# Editing a helical minibinder against a carboxypeptidase regulatory-like domain

This site asks a binder to cover aromatic and aliphatic side chains on strands while also satisfying nearby charges and a loop rich in acids and backbone polar groups. The target was a carboxypeptidase regulatory-like domain-containing protein from a Flavobacteriales bacterium, and the 91-residue binder met it through helices 3 and 4 and the loop between them. All structures and binding effects came from a model's predictions, not from measurement.

Target sequence: MKKYVTGALVMGVLFSACEKEPGVGGKAEIRGHVYTVEYDDFTEQPTGVAYYTPEHRVYIVYGDNDHFDDDTRTGPDGEFRFSWLRKGSYRVFTYSECHPDSCDSGVKEVRFSVEIEDRKEVRELPDLVIENW

Starting binder: GTFEEQLYEAFKSFKADMTKEELFNKLVDLAEKNGYLVDDEKVAEVVSIPYNVLLPAAMTGDMDDPKVLKLMRMMAKAFVKMLKRLNEEQQ

A model of the two together, with the target as the first chain:
Amino acid sequence: MKKYVTGALVMGVLFSACEKEPGVGGKAEIRGHVYTVEYDDFTEQPTGVAYYTPEHRVYIVYGDNDHFDDDTRTGPDGEFRFSWLRKGSYRVFTYSECHPDSCDSGVKEVRFSVEIEDRKEVRELPDLVIENW
Amino acid sequence: GTFEEQLYEAFKSFKADMTKEELFNKLVDLAEKNGYLVDDEKVAEVVSIPYNVLLPAAMTGDMDDPKVLKLMRMMAKAFVKMLKRLNEEQQ
Repeated sequence: MKKYVTGALVMGVLFSACEKEPGVGGKAEIRGHVYTVEYDDFTEQPTGVAYYTPEHRVYIVYGDNDHFDDDTRTGPDGEFRFSWLRKGSYRVFTYSECHPDSCDSGVKEVRFSVEIEDRKEVRELPDLVIENW
Repeated sequence: GTFEEQLYEAFKSFKADMTKEELFNKLVDLAEKNGYLVDDEKVAEVVSIPYNVLLPAAMTGDMDDPKVLKLMRMMAKAFVKMLKRLNEEQQ
């Protein structure tokens, strides 16, 4: 319990208070791939080399949390998955390099927001495309 | 070492119990020791990104992962570039 909400507000609004929170405890799955595009730092152009990326850390956030709740590493084919999820909102993200000319920090977050609406849903995300400089 | 290398080593030494404010103070100290004037507001704004990268890496045991080490080098390079740009604008 990170915050308290006034009882009057809660009583007035939450007929859905019996719904379970997003997270582990269901049958749904979110999965996808991490895909690397290589760039030449000197020319600042893609080299033409790209590949699905093994052993890359991918994070998931349950609902509106302000921190990640779980993580996994991509397999040999660049695939990741988060299994046994309940219905609800999720954010799946990883970090990419980013050339300092195009971002002030040298790193960017690559993410998708996902709504799981069916208990047994298997959701395939678009590729999480990252850069290597 | 160079300013960039000092920043890289500072990121590499990050621990999960370090606060965002502690990281900010370390980066400001390094910048001032290397002769840069520091705009605290801009540096504070930028420091959130390194913190958000390093804390999860420390928590998941990835601080020696080559990909994470590369992110640290990119962040160090970007921080030097930002400070050089801001110092030129003050002239």

## Step 1: Ile49Val

Ile49Val, in binder helix 3, strengthened predicted binding. Isoleucine had rested on target Ser105; valine also reached target Val107, perhaps because the shorter branch seated better. This design became the running best.

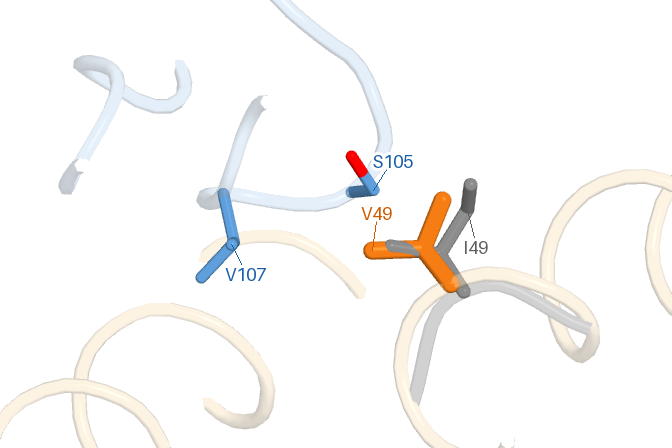
Ile49Val beside Ser105 and Val107, with the old side chain gray, the new one orange and target residues blue. Dashes in these pictures mark polar contacts in a single prediction; the text goes by what most predictions agree on, which may be fewer bonds.

## Step 2: Thr60Ala

Predicted affinity fell with Thr60Ala in helix 3. Threonine had packed against target Phe68 and Asp71, whereas alanine only grazed target Arg57. Binder Met59 also left Phe68, suggesting that threonine's branch supported this patch.

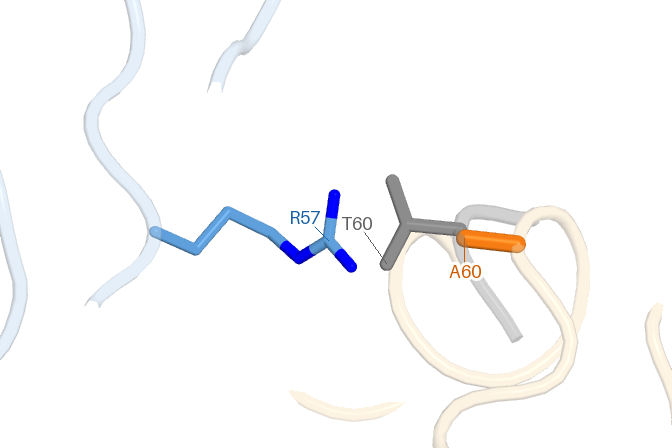
Thr60Ala near target Arg57, with the old binder laid onto the new pose.

## Step 3: Ala78Gln

Ala78Gln, in helix 4, made predicted binding much weaker. Alanine had sat against target Pro100 and Ser105. Glutamine touched more of that loop and hydrogen-bonded to the backbone of Pro100 and Cys103, but binder Lys42, Val49 and Met74 lost contact with target Asp104, Val107 and Trp133, respectively. The added bulk probably disturbed the surrounding fit.

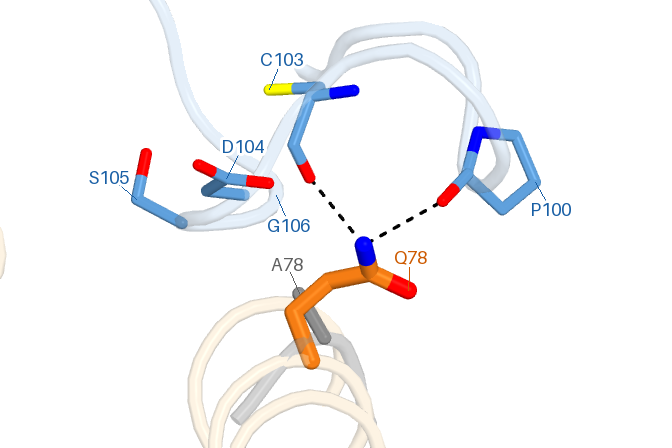
Ala78Gln against target Pro100 and Cys103 through Gly106.

## Step 4: Met74Leu

With Met74Leu in helix 4, predicted affinity dropped sharply. Both residues touched target Glu97 and Pro100, but only methionine reached Trp133. A flexible, unbranched hydrophobe seemed better shaped for this space.

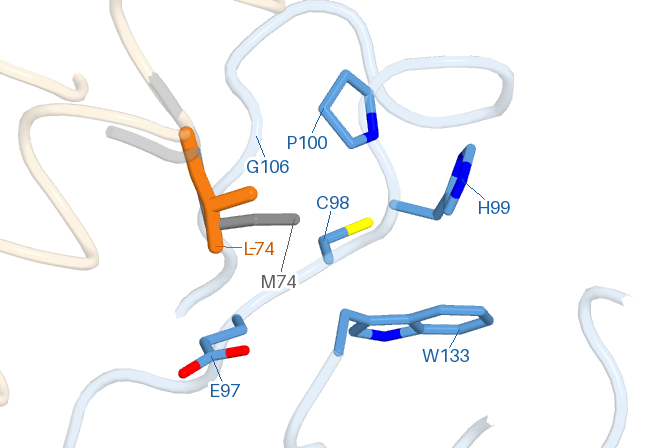
Met74Leu among target Glu97, Pro100, Gly106 and Trp133.

## Step 5: Asp62Gln

Asp62Gln, in the binder's connecting loop, weakened predicted binding. A salt bridge to target Arg57 became a neutral hydrogen bond with some packing, while binder Met59 lost target Phe68 and binder Thr60 lost target Asp71. The negative charge probably helped hold this end in place.

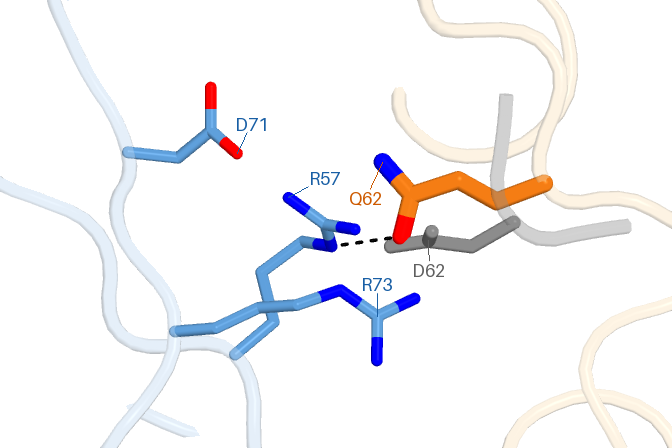
Asp62Gln near target Arg57, Asp71 and Arg73.

## Step 6: Ala78Phe

Predicted binding was weaker with Ala78Phe. The ring spread over target Pro100 and Cys103 through Gly106, yet the same neighboring contacts disappeared as with glutamine. That pointed to crowding more than polarity.

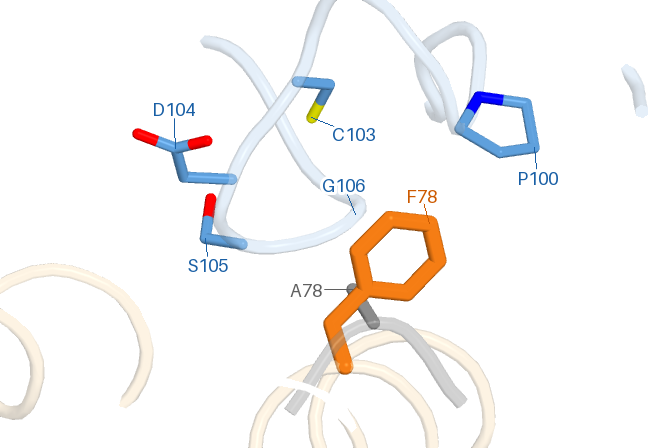
Ala78Phe against target Pro100 and Cys103 through Gly106.

## Step 7: Met82Ile

Met82Ile left predicted affinity essentially unchanged. Either side chain leaned on target Asp104 from helix 4, so this contact appeared tolerant of shape.

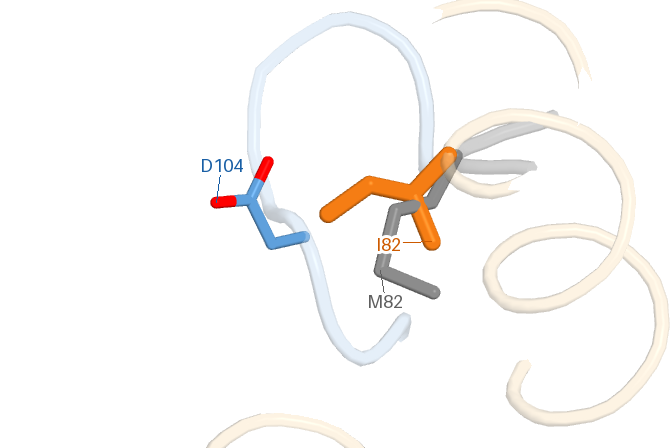
Met82Ile beside target Asp104.

## Step 8: Thr60Ser

Thr60Ser lowered predicted affinity greatly. Serine hydrogen-bonded to target Arg57 but gave up threonine's packing on Phe68 and Asp71. Binder Met59 lost target Phe68, binder Leu71 lost target Glu97, and binder Asn52 rearranged against target Tyr95. A hydroxyl alone apparently could not replace threonine, though the contacts did not explain why serine cost more than alanine.

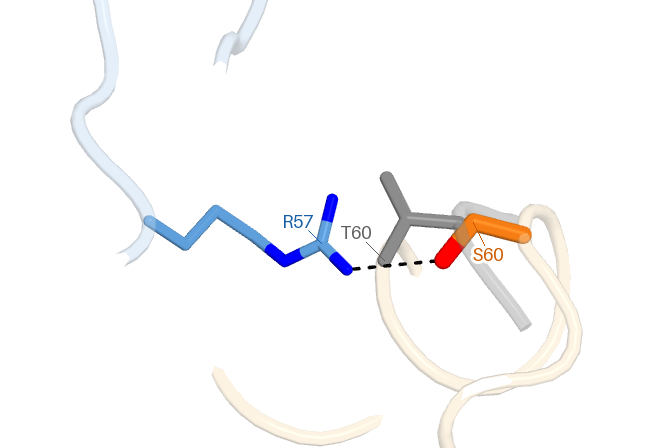
Thr60Ser near target Arg57, with the old binder laid onto the new pose.

## Step 9: Met74His

Met74His gave weaker predicted binding. Histidine kept target Glu97 and Pro100 and hydrogen-bonded to the backbone of Cys98 and Gly106, but, like leucine, missed Trp133. Binder Lys70 and Leu71 also stopped packing on Glu97. The new polar bonds seemed not to repay those losses.

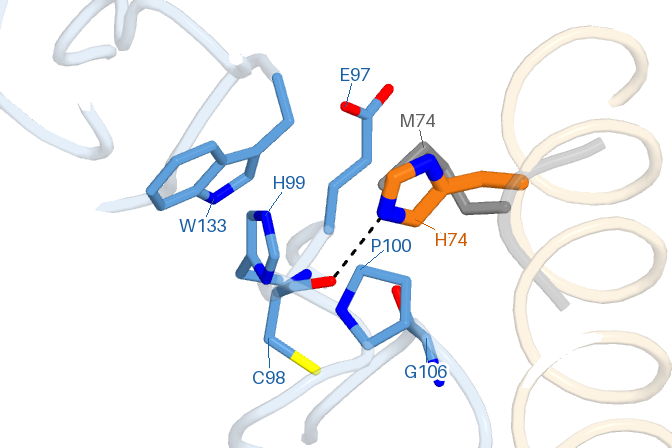
Met74His among target Glu97, Cys98, Pro100, Gly106 and Trp133.

## Step 10: Val49Asn

Predicted binding held about level with Val49Asn. Asparagine replaced valine's packing on target Val107 with a hydrogen bond to its backbone, and bonded to target Ser105 as well. Polar and nonpolar contacts appeared interchangeable here, and valine stayed in the running best.

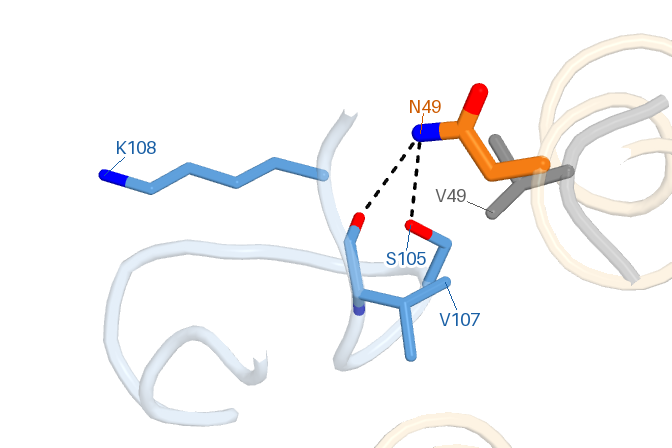
Val49Asn near target Ser105, Val107 and Lys108.

## Step 11: Val46Met

Val46Met, in helix 3, made no clear difference to predicted affinity. Valine had touched target Asp104 and Ser105, while methionine found no stable partner. The bridge from binder Lys42 to Asp104 and the packing of binder Val49 on target Val107 also vanished, so neither seemed essential.

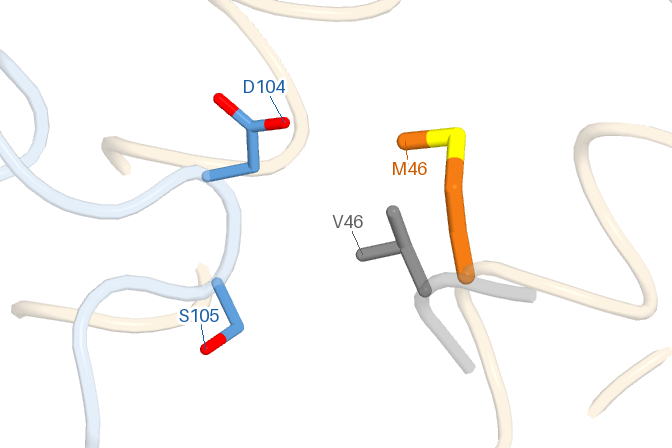
Val46Met near target Asp104 and Ser105.

## Step 12: Met74Lys

Predicted affinity declined with Met74Lys. Lysine formed a salt bridge with target Glu97 and bonded to the Trp133 backbone, but lost methionine's packing on Pro100 and Trp133. Binder Lys70 lost its own bond to that backbone, suggesting that the new lysine competed for a role already filled.

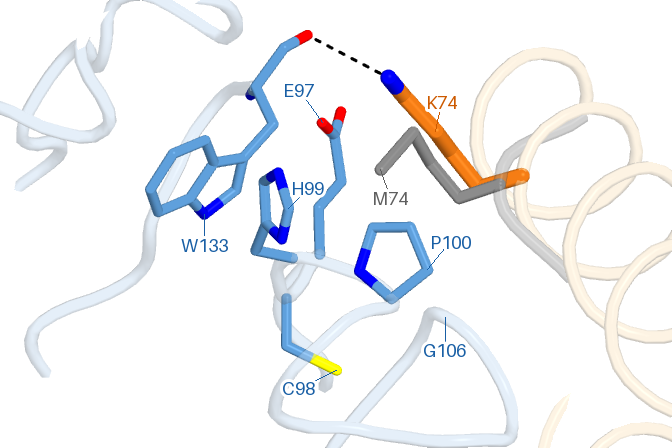
Met74Lys among target Glu97, Pro100, Gly106 and Trp133.

## Step 13: Leu71Ile

Leu71Ile, in helix 4, reduced predicted affinity. Leucine had spanned target Glu97 and Val107; isoleucine kept only Val107. Branching closer to the backbone probably limited its reach.

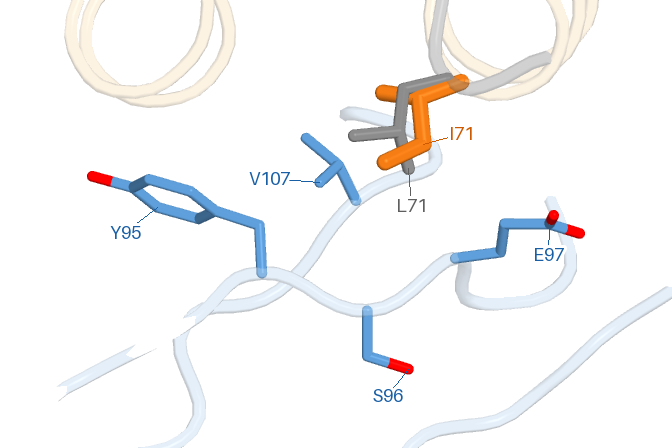
Leu71Ile facing target Tyr95, Ser96, Glu97 and Val107.

## Step 14: Ala78His

Ala78His weakened predicted binding. Histidine added target Gly106 to alanine's contacts, but binder Met74 left target Trp133 and binder Met82 left target Asp104. Again, a larger residue appeared to unsettle its neighbors.

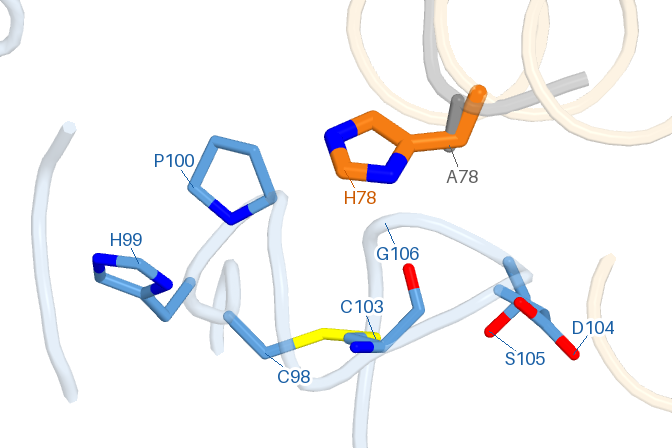
Ala78His beside the target loop, including Pro100, Ser105 and Gly106.

## Step 15: Ala78Leu

Predicted binding was far weaker with Ala78Leu. The model could not place this binder reliably, so no new contacts could be read. Crowding against target Pro100 and Ser105, where alanine had fitted, was plausible, although size alone would not make leucine costlier than phenylalanine.

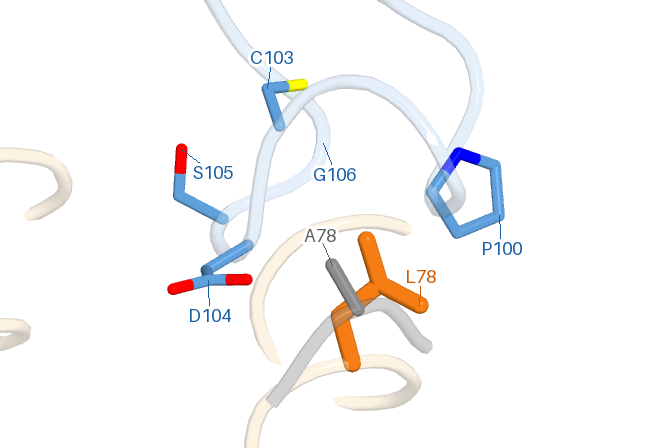
Ala78Leu with target Pro100 and Cys103 through Gly106.

## Step 16: Lys70Thr

Lys70Thr, in helix 4, caused a large fall in predicted affinity. Lysine had packed along target Glu97, paired with its charge and bonded to the Trp133 backbone. Threonine, short and neutral, merely brushed Glu97, and binder Met59, Thr60 and Lys67 lost contacts too. Both reach and charge probably mattered.

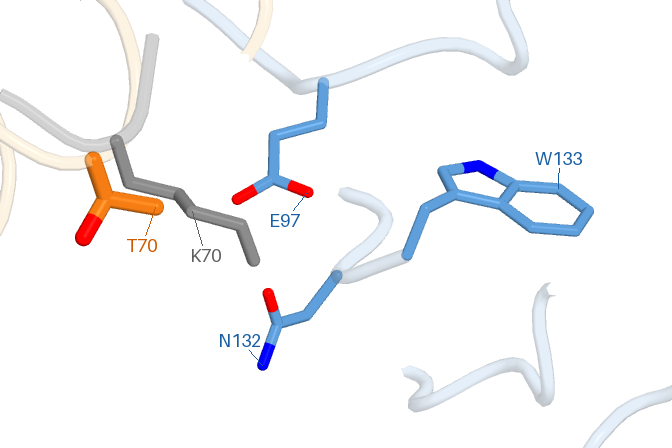
Lys70Thr near target Glu97, Asn132 and Trp133.

## Step 17: Leu71Trp

Leu71Trp scarcely moved predicted affinity. Tryptophan kept target Val107 and traded Glu97 for His56 and Tyr95, while binder Lys67 lost its bonds to the backbone of target Pro54 and Glu55. The ring's new packing may have supplied the compensation that isoleucine lacked. Leucine was retained.

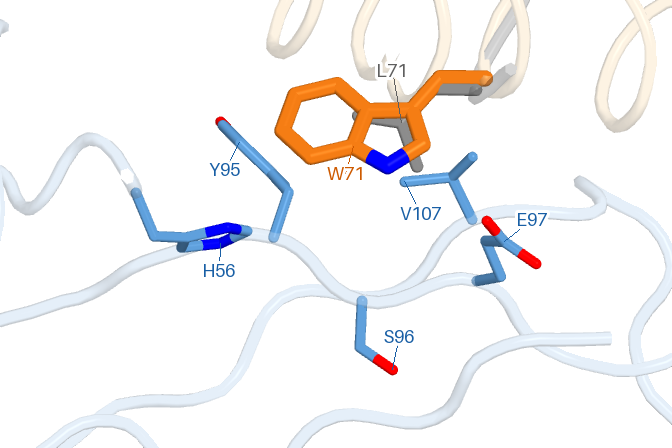
Leu71Trp near target His56, Tyr95, Glu97 and Val107.

## Step 18: Met59Leu

Predicted binding was about the same with Met59Leu in helix 3. Leucine covered target Phe68 as methionine had, suggesting that either hydrophobe suited the ring. The running best kept methionine.

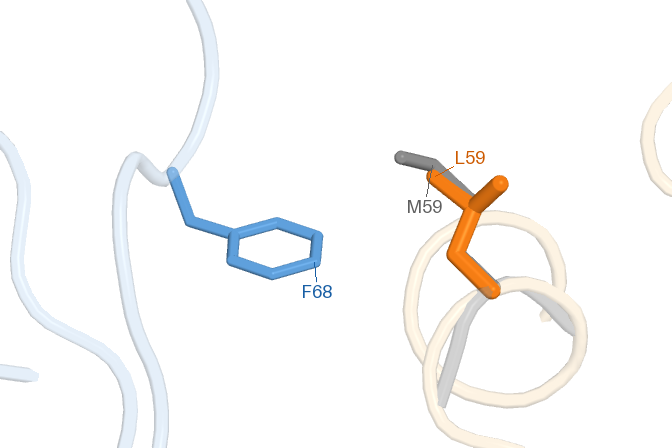
Met59Leu against target Phe68.

## Step 19: Pro50Gln

Predicted affinity rose with Pro50Gln in helix 3, and the edit was kept. Proline had made no lasting target contact; glutamine packed on target Ser105 and hydrogen-bonded to its backbone. Binder Thr60 gained packing and a hydrogen bond with target Tyr59, although binder Val49 left target Val107. The new bonds probably helped, and removing proline may also have relaxed the helix.

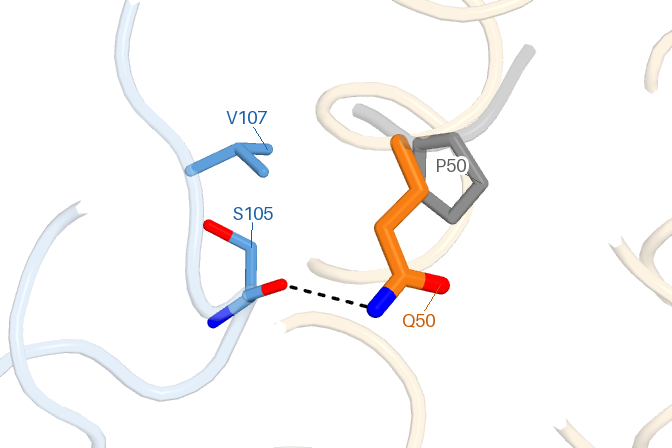
Pro50Gln near target Ser105 and Val107.

## The final design: Ile49Val/Pro50Gln

The best design overall carried Ile49Val/Pro50Gln. Its predicted binding was much stronger than that of the starting binder, and its interface was modelled with confidence.

Final binder: GTFEEQLYEAFKSFKADMTKEELFNKLVDLAEKNGYLVDDEKVAEVVSVQYNVLLPAAMTGDMDDPKVLKLMRMMAKAFVKMLKRLNEEQQ

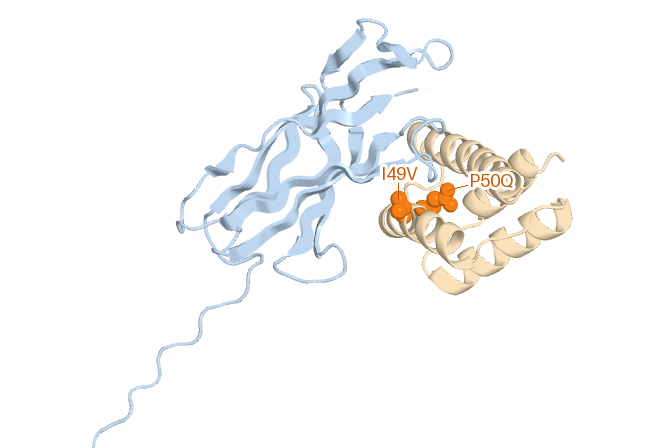
The final complex, with the target pale blue, the binder pale orange and the side chains changed from the start as orange spheres.

## What this target wants

On binder helix 4, the predictions favored a long cation at 70 for target Glu97, methionine at 74 for target Pro100 and Trp133, and a small alanine at 78 against the target loop. Position 71 accepted leucine or tryptophan over target Val107, but isoleucine lowered predicted affinity. Binder Lys77, Lys81 and Arg85 paired with target Asp41, Asp101 and Asp104 in the final model, though they were never edited.

On helix 3 and the following loop, the predictions favored threonine at 60 beside target Phe68 and Asp71, and an acid at 62 for target Arg57. Near target Ser105, they preferred valine or asparagine at 49 and glutamine over proline at 50. Positions 46, 59 and 82 tolerated the hydrophobic swaps tried.

The predictions argued against enlarging Ala78, trimming Thr60, replacing Met74, or removing the charged side chains at 62 and 70. New hydrogen bonds did not rescue edits that disturbed the surrounding packing; the one at position 50 accompanied stronger predicted binding where the old residue had offered no steady contact.